User: The target is a type II toxin-antitoxin system HicA family toxin from Verrucomicrobiota.

Target sequence: MRLPRDVSGPELVKALRTLGYESTRQRGSHLRVTTQQGGQHHEVVPNHRSIKTGTLSGILKSIAAHHRMTVDELLAILKL

Starting nanobody, numbered sequentially along the chain: QVQLVESGGGLVQAGGSLKVSCAASGRTSDDYFMAWFRQAPGKEREFVSGILTSSYTLYADSVKGRFTISRDNTKNTVSLQMDSLKPEDTAVYYCAAFDRGEAYIGKPEYVAYWGQGTQVTVSS

The predicted pose of the binder on its target:
Amino acid sequence: MRLPRDVSGPELVKALRTLGYESTRQRGSHLRVTTQQGGQHHEVVPNHRSIKTGTLSGILKSIAAHHRMTVDELLAILKL
Amino acid sequence: QVQLVESGGGLVQAGGSLKVSCAASGRTSDDYFMAWFRQAPGKEREFVSGILTSSYTLYADSVKGRFTISRDNTKNTVSLQMDSLKPEDTAVYYCAAFDRGEAYIGKPEYVAYWGQGTQVTVSS
């Protein structure tokens, strides 16, 4: 698995729209997103210029698990 | 620029089957997600099905288990096999393409390109 570098919070949130994630609320430096596709699932995305790799990996693994795909399949769907 | 042309619509009896197809032409690439929407008279266009990868497909709850979306990369076509058709499935079926990274599958306002539509009529 190879993660993209220099992904911002806003870029990730925009890409997640592909899987039905909508921004609900921003509190401080975090963006909250929710999808109804495949059932309700929530994520919190740091509103940073560059998301730390470990944090990005955790977010992607959570999203991939909800949608019953691998992180590699998820990365092929997202244009990061 | 992508041009989408639907075919295969027609009249079918309730409980029957029909396959609609969408041929993509012009500059084609892996940068598009394909989907089907439908619109009955007096209603808004609604999402029917989408295909994000060969193994990841989406369906509206109303068609789950009855409709199957597939893609043939050699013919640059996407198809919707519609089984166990009901009169409620009567609509114009539209092929749609979304740009990757700017897609919001299921939302017609995010569609980059539309086909002309093909009529499907299911009689009781």

Reply: Every structure and effect here is predicted, and none comes from measurement.

User: Would the nanobody substitution Y104D leave binding unaffected?

Reply: No, predicted binding drops, so Tyr104 stays. This CDR3 residue lies against the target's Arg17, Gly20 and Glu22, hydrogen bonding to Glu22 and the Gly20 backbone. Aspartate gives no reliable pose, perhaps because it removes the ring and brings negative charge near Glu22.

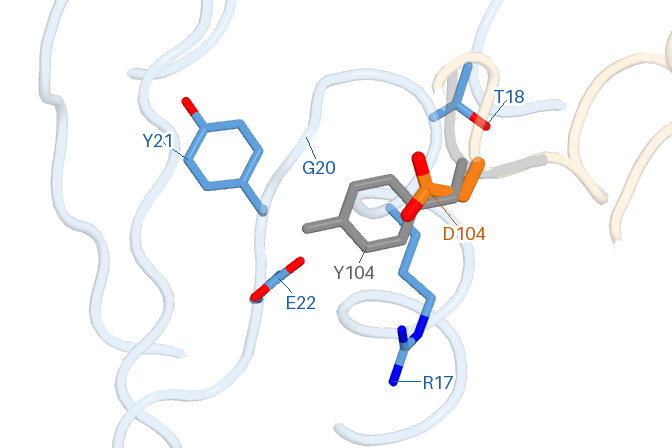
Y104D near target Arg17, Gly20 and Glu22, with the old side chain gray, the new one orange and target residues blue. Dashes in these pictures mark polar contacts in a single prediction; the text goes by what most predictions agree on, which may be fewer bonds.

User: Is the L52Y candidate an improvement?

Reply: Yes, a predicted improvement, and it becomes the working design. In CDR2, Leu52 touches the target's Thr18 and Ile77. Tyrosine keeps both, reaches target Leu19 and Gln37, and hydrogen bonds to Gln37 and the Thr18 backbone, so a ring with a polar tip seems to suit this mixed surface. Elsewhere, binder Asp30 gains a salt bridge and Tyr56 and Gly101 gain hydrogen bonds, while Tyr104 lets go of target Arg17 and Glu22.

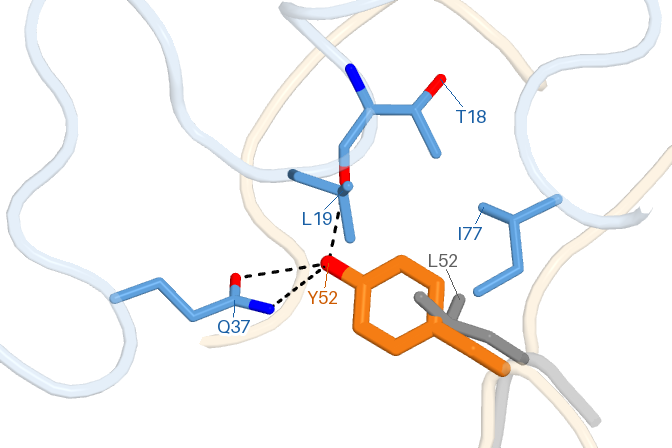
L52Y beside target Thr18, Leu19, Gln37 and Ile77.

User: Does Y52W strengthen or weaken the complex?

Reply: It weakens the modelled complex. Tryptophan keeps the bond to the target's Thr18 backbone but loses the packing there and the bond to Gln37, plausibly for lack of a hydroxyl. The salt bridge from binder Asp30 also disappears.

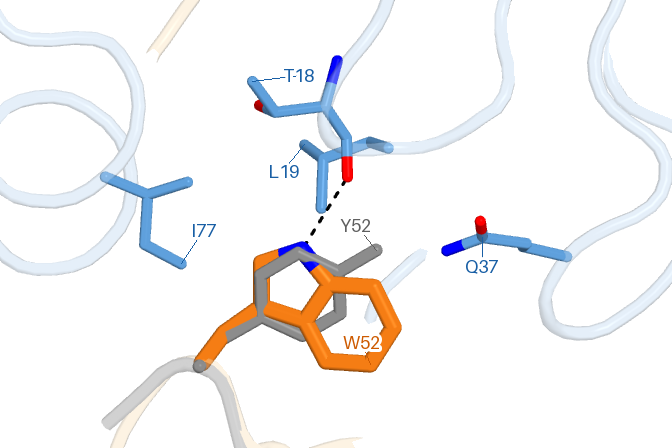
Y52W beside target Thr18, Leu19, Gln37 and Ile77.

User: Is binding preserved with D30W?

Reply: No, it is predicted to fall. Asp30 in CDR1 pairs with the target's Lys79. Bulky, neutral tryptophan cannot form that salt bridge, which may be why the candidate's placement is uncertain.

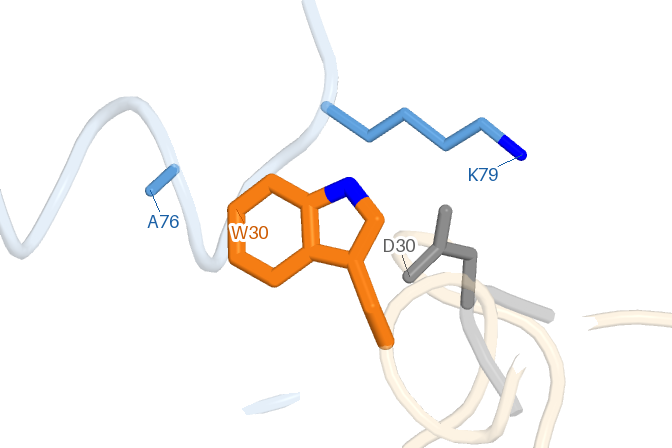
D30W near target Ala76 and Lys79.

User: Is F33H harmful or helpful?

Reply: Very harmful, by prediction. Phe33 in CDR1 rests on the target's Thr18 and Ile77, both in helices. Histidine yields no dependable pose; its smaller, more polar ring probably covers their nonpolar surfaces poorly.

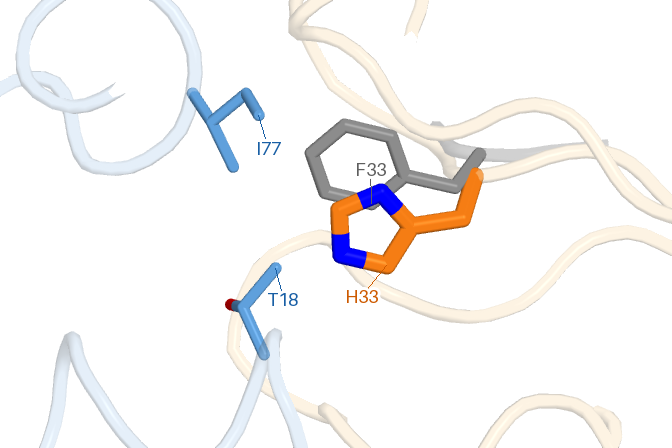
F33H laid onto the earlier pose, with target Thr18 and Ile77.

User: After A103E, does binding go down?

Reply: Yes, computed binding falls sharply, with no trustworthy pose. Ala103 in CDR3 only grazes the target's Arg17 and Thr18. Glutamate might seem a partner for that arginine, but the loop may have no room for a longer side chain.

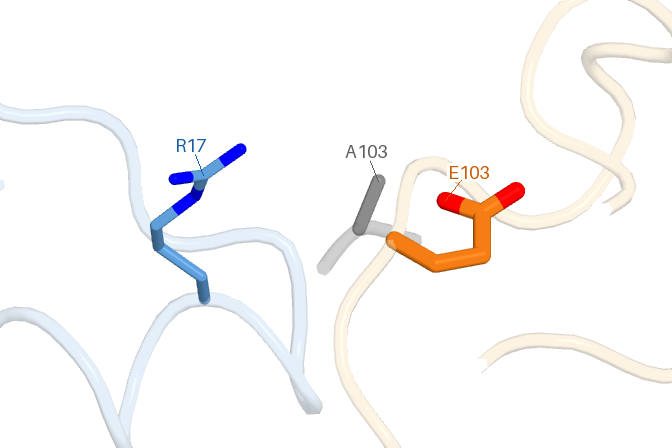
A103E laid onto the earlier pose, with target Arg17.

User: Would F33V leave binding unchanged?

Reply: No, expected binding drops steeply, and the pose is unresolved. Valine is nonpolar but probably too short to span the target's Thr18 and Ile77 as phenylalanine does. Hydrophobicity alone appears insufficient.

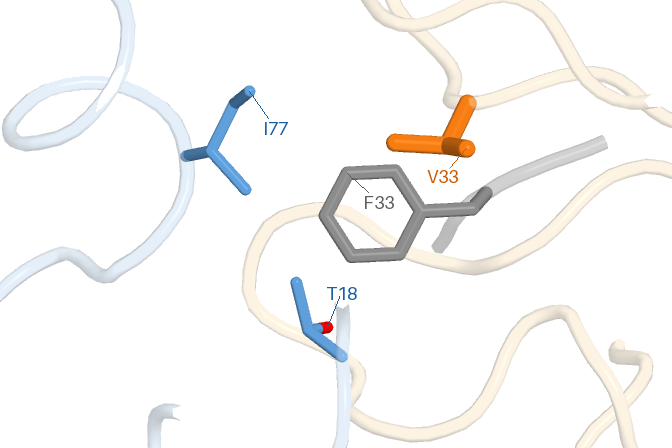
F33V beside target Thr18 and Ile77.

User: Does T53L improve binding?

Reply: No, it is a large predicted regression. Thr53 in CDR2 sits against the target's Ile77. Leucine could suit that neighbour chemically, yet no credible pose emerges, suggesting that the position needs something compact.

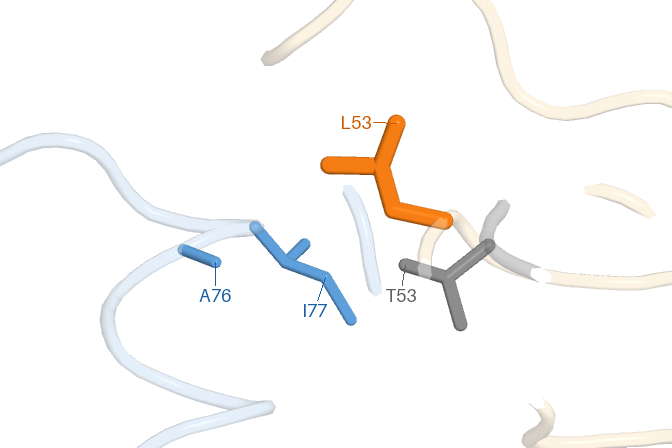
T53L near target Ala76 and Ile77.

User: Does Y104W make the complex stronger or weaker?

Reply: Stronger in the prediction, and it joins the working design. Tyr104 by now leans on the target's Gly20 and Gln37. Tryptophan keeps both contacts, and its backbone hydrogen bonds to that of target Arg17. The broader ring may seat the loop better.

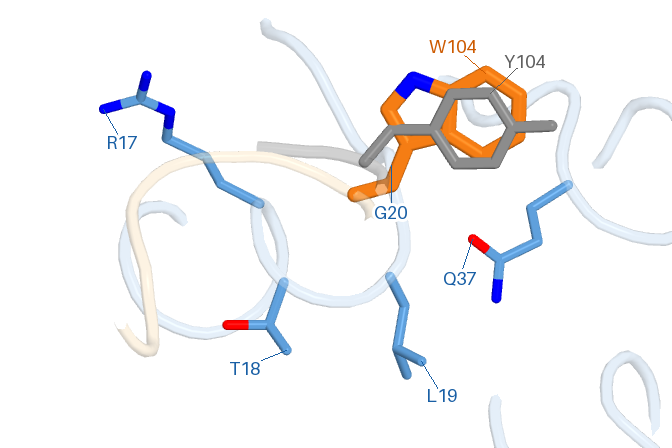
Y104W beside target Arg17, Gly20 and Gln37.

User: Is binding preserved with L58F and W104Y together?

Reply: No, predicted binding is greatly reduced, with no reliable pose. Leu58 in CDR2 and Trp104 both touch the target's Gln37. Restoring Tyr104 alone would recreate the previous working design, which docks, so Phe58 probably adds harm, perhaps by crowding Gln37.

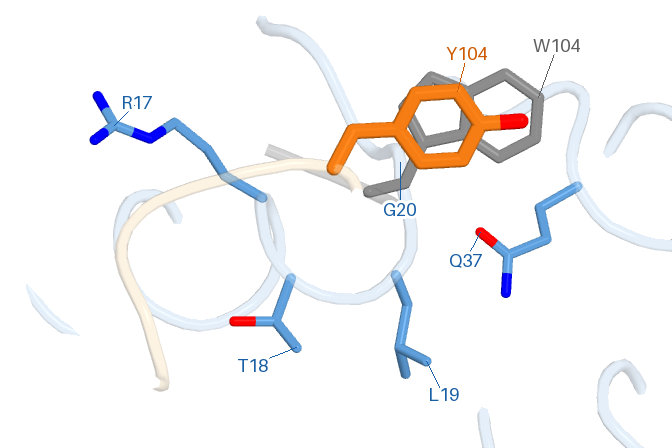
W104Y beside target Arg17, Gly20 and Gln37.

User: Is F33V with Y52N helpful or harmful?

Reply: Severely harmful to modelled binding, and the placement is uncertain. Both rings covering the target's Thr18 and Ile77 are gone. F33V is already very damaging alone, so asparagine's share cannot be separated.

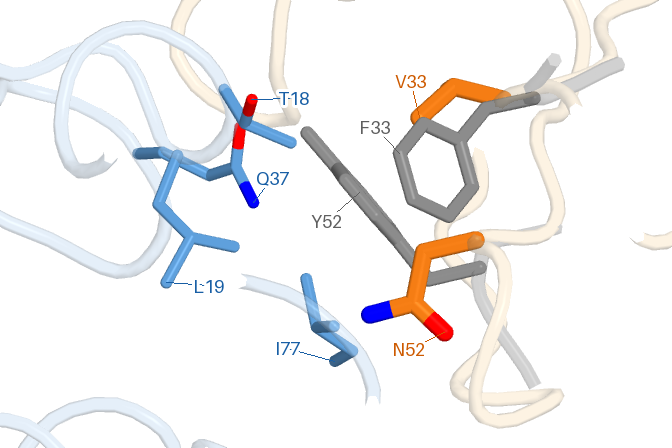
Y52N and F33V laid onto the earlier pose, with target Thr18, Leu19, Gln37 and Ile77.

User: Does binding fall after Y52M?

Reply: Yes, it is predicted to fall a long way, without a settled pose. Methionine offers flexible, nonpolar bulk, but lacks the ring and hydroxyl that seem to hold tyrosine against the target's Thr18 and Gln37.

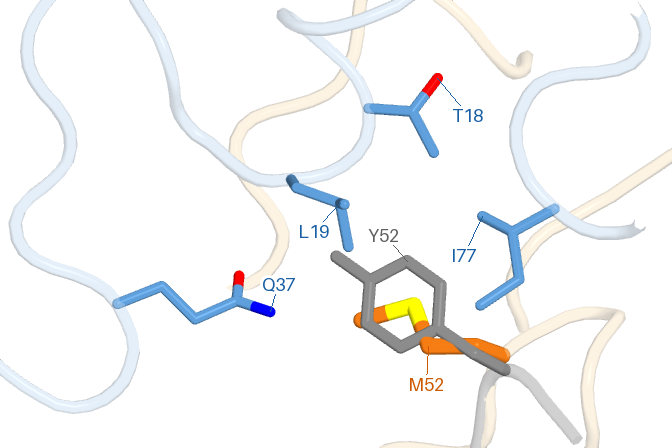
Y52M laid onto the earlier pose, with target Thr18, Leu19, Gln37 and Ile77.

User: Is it true that A103G leaves binding unaffected?

Reply: No, computed binding rises, and this candidate becomes the working design. Like alanine, glycine only brushes the target's Arg17 and Thr18. The new hydrogen bonds lie elsewhere, from the binder's Gly101 backbone to target Lys14 and from binder Tyr110 to target Glu22. Losing the methyl group may free CDR3 to settle closer.

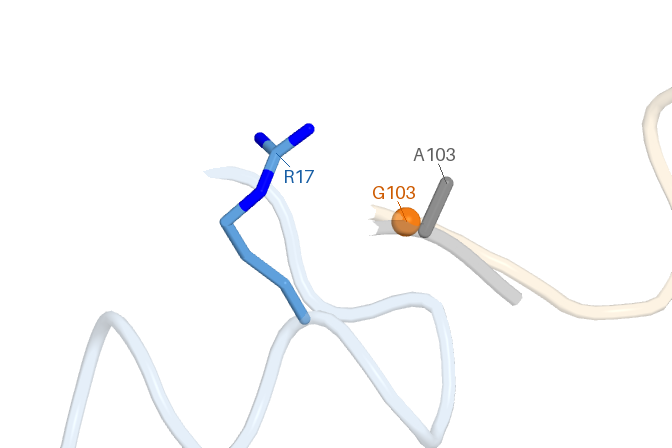
A103G near target Arg17.

User: Does Y52S represent an improvement?

Reply: No, a major predicted regression, with no convincing pose. Serine retains a hydroxyl, but probably cannot reach the target's Gln37 or replace the ring's packing against Thr18, Leu19 and Ile77.

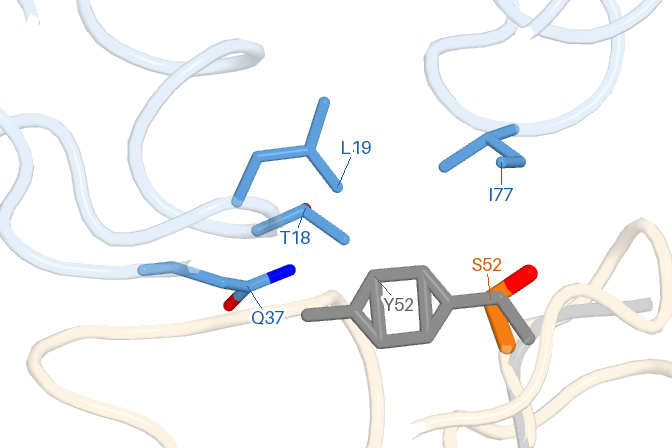
Y52S laid onto the earlier pose, with target Thr18, Leu19, Gln37 and Ile77.

User: Do F33M and Y52L together strengthen or weaken the complex?

Reply: They weaken the modelled complex greatly. The nanobody docks differently, with Met33 on target Ala76 and Leu52 on target Glu73 and Ile77. Neither touches target Thr18 now, and tyrosine's hydrogen bonds are gone. The two rings may jointly set the binder's orientation.

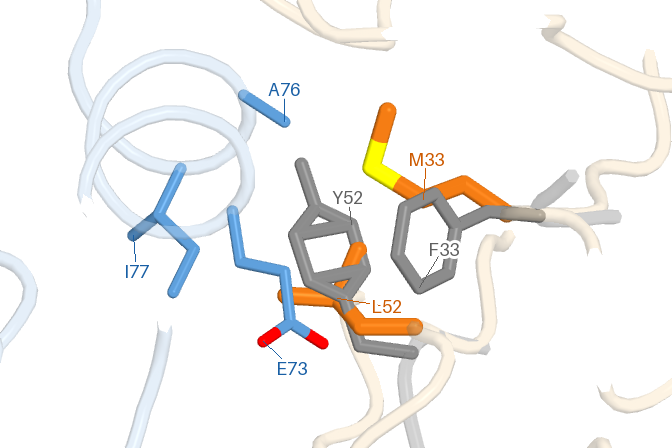
Y52L and F33M with the old binder laid onto the new pose, near target Glu73, Ala76 and Ile77.

User: Does the Y56T candidate preserve binding?

Reply: No, expected binding is much lower. Tyr56 in CDR2 hydrogen bonds to the target's Gln37 and His67 and lies against His67 and Met69. Threonine is probably too short to bridge them, and no dependable pose appears.

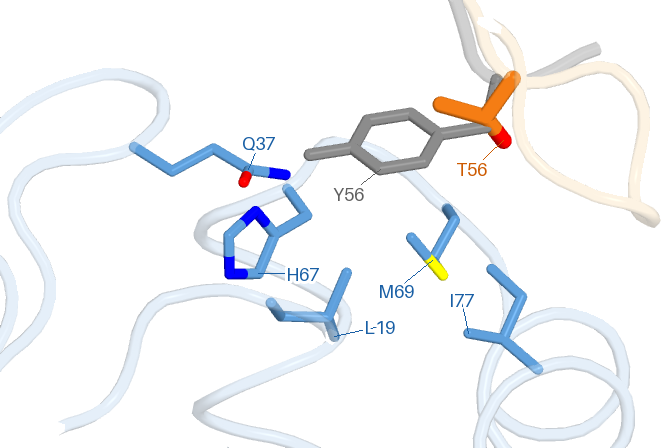
Y56T laid onto the earlier pose, with target Gln37, His67 and Met69.

User: Is Y110Q with V111A harmful or helpful?

Reply: Very helpful, by prediction, and both enter the working design. In CDR3, Gln110 gives up tyrosine's hydrogen bond to target Glu22 and only skims it, while position 111 has no lasting target contact before or after. Binder Lys107 gains a salt bridge with Glu22, and Trp104 reaches target Leu19. The loop may be rearranging favorably, but neither substitution can be credited alone.

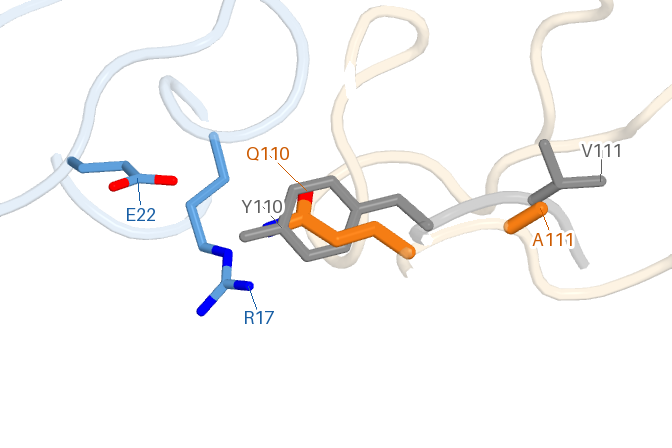
Y110Q and V111A with target Arg17 and Glu22.

User: Which design is best overall?

Reply: The one carrying L52Y, A103G, Y104W, Y110Q and V111A. It is predicted to bind far better than the start, with a confidently modelled interface.

Final sequence: QVQLVESGGGLVQAGGSLKVSCAASGRTSDDYFMAWFRQAPGKEREFVSGIYTSSYTLYADSVKGRFTISRDNTKNTVSLQMDSLKPEDTAVYYCAAFDRGEGWIGKPEQAAYWGQGTQVTVSS

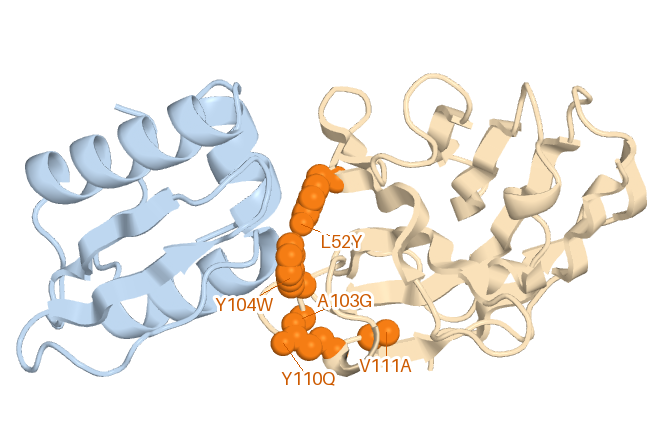
The whole final complex, with the target pale blue, the binder pale orange and side chains that differ from the start as orange spheres.

User: What does this target want from a binder?

Reply: The predictions favor aromatic cover over the target's Thr18 and Ile77, supplied by binder Phe33 and Tyr52, with compact Thr53 alongside. Tyrosine suits binder positions 52 and 56, where it combines packing with hydrogen bonds to target Thr18, Gln37 and His67. Tryptophan is favored at binder position 104, against target Leu19, Gly20 and Gln37.

Around this core, binder Asp30, Glu102 and Lys107 pair with target Lys79, Lys14 and Glu22 respectively, though only Asp30 is probed by a substitution. CDR3 fares best with glycine at 103 and with Gln110 and Ala111 together, apparently through their effect on neighbouring contacts.

The predictions argue against replacing the binder's rings at 33, 52 and 56, adding bulk at 30, 53 or probably 58, and placing acidic side chains at 103 or 104.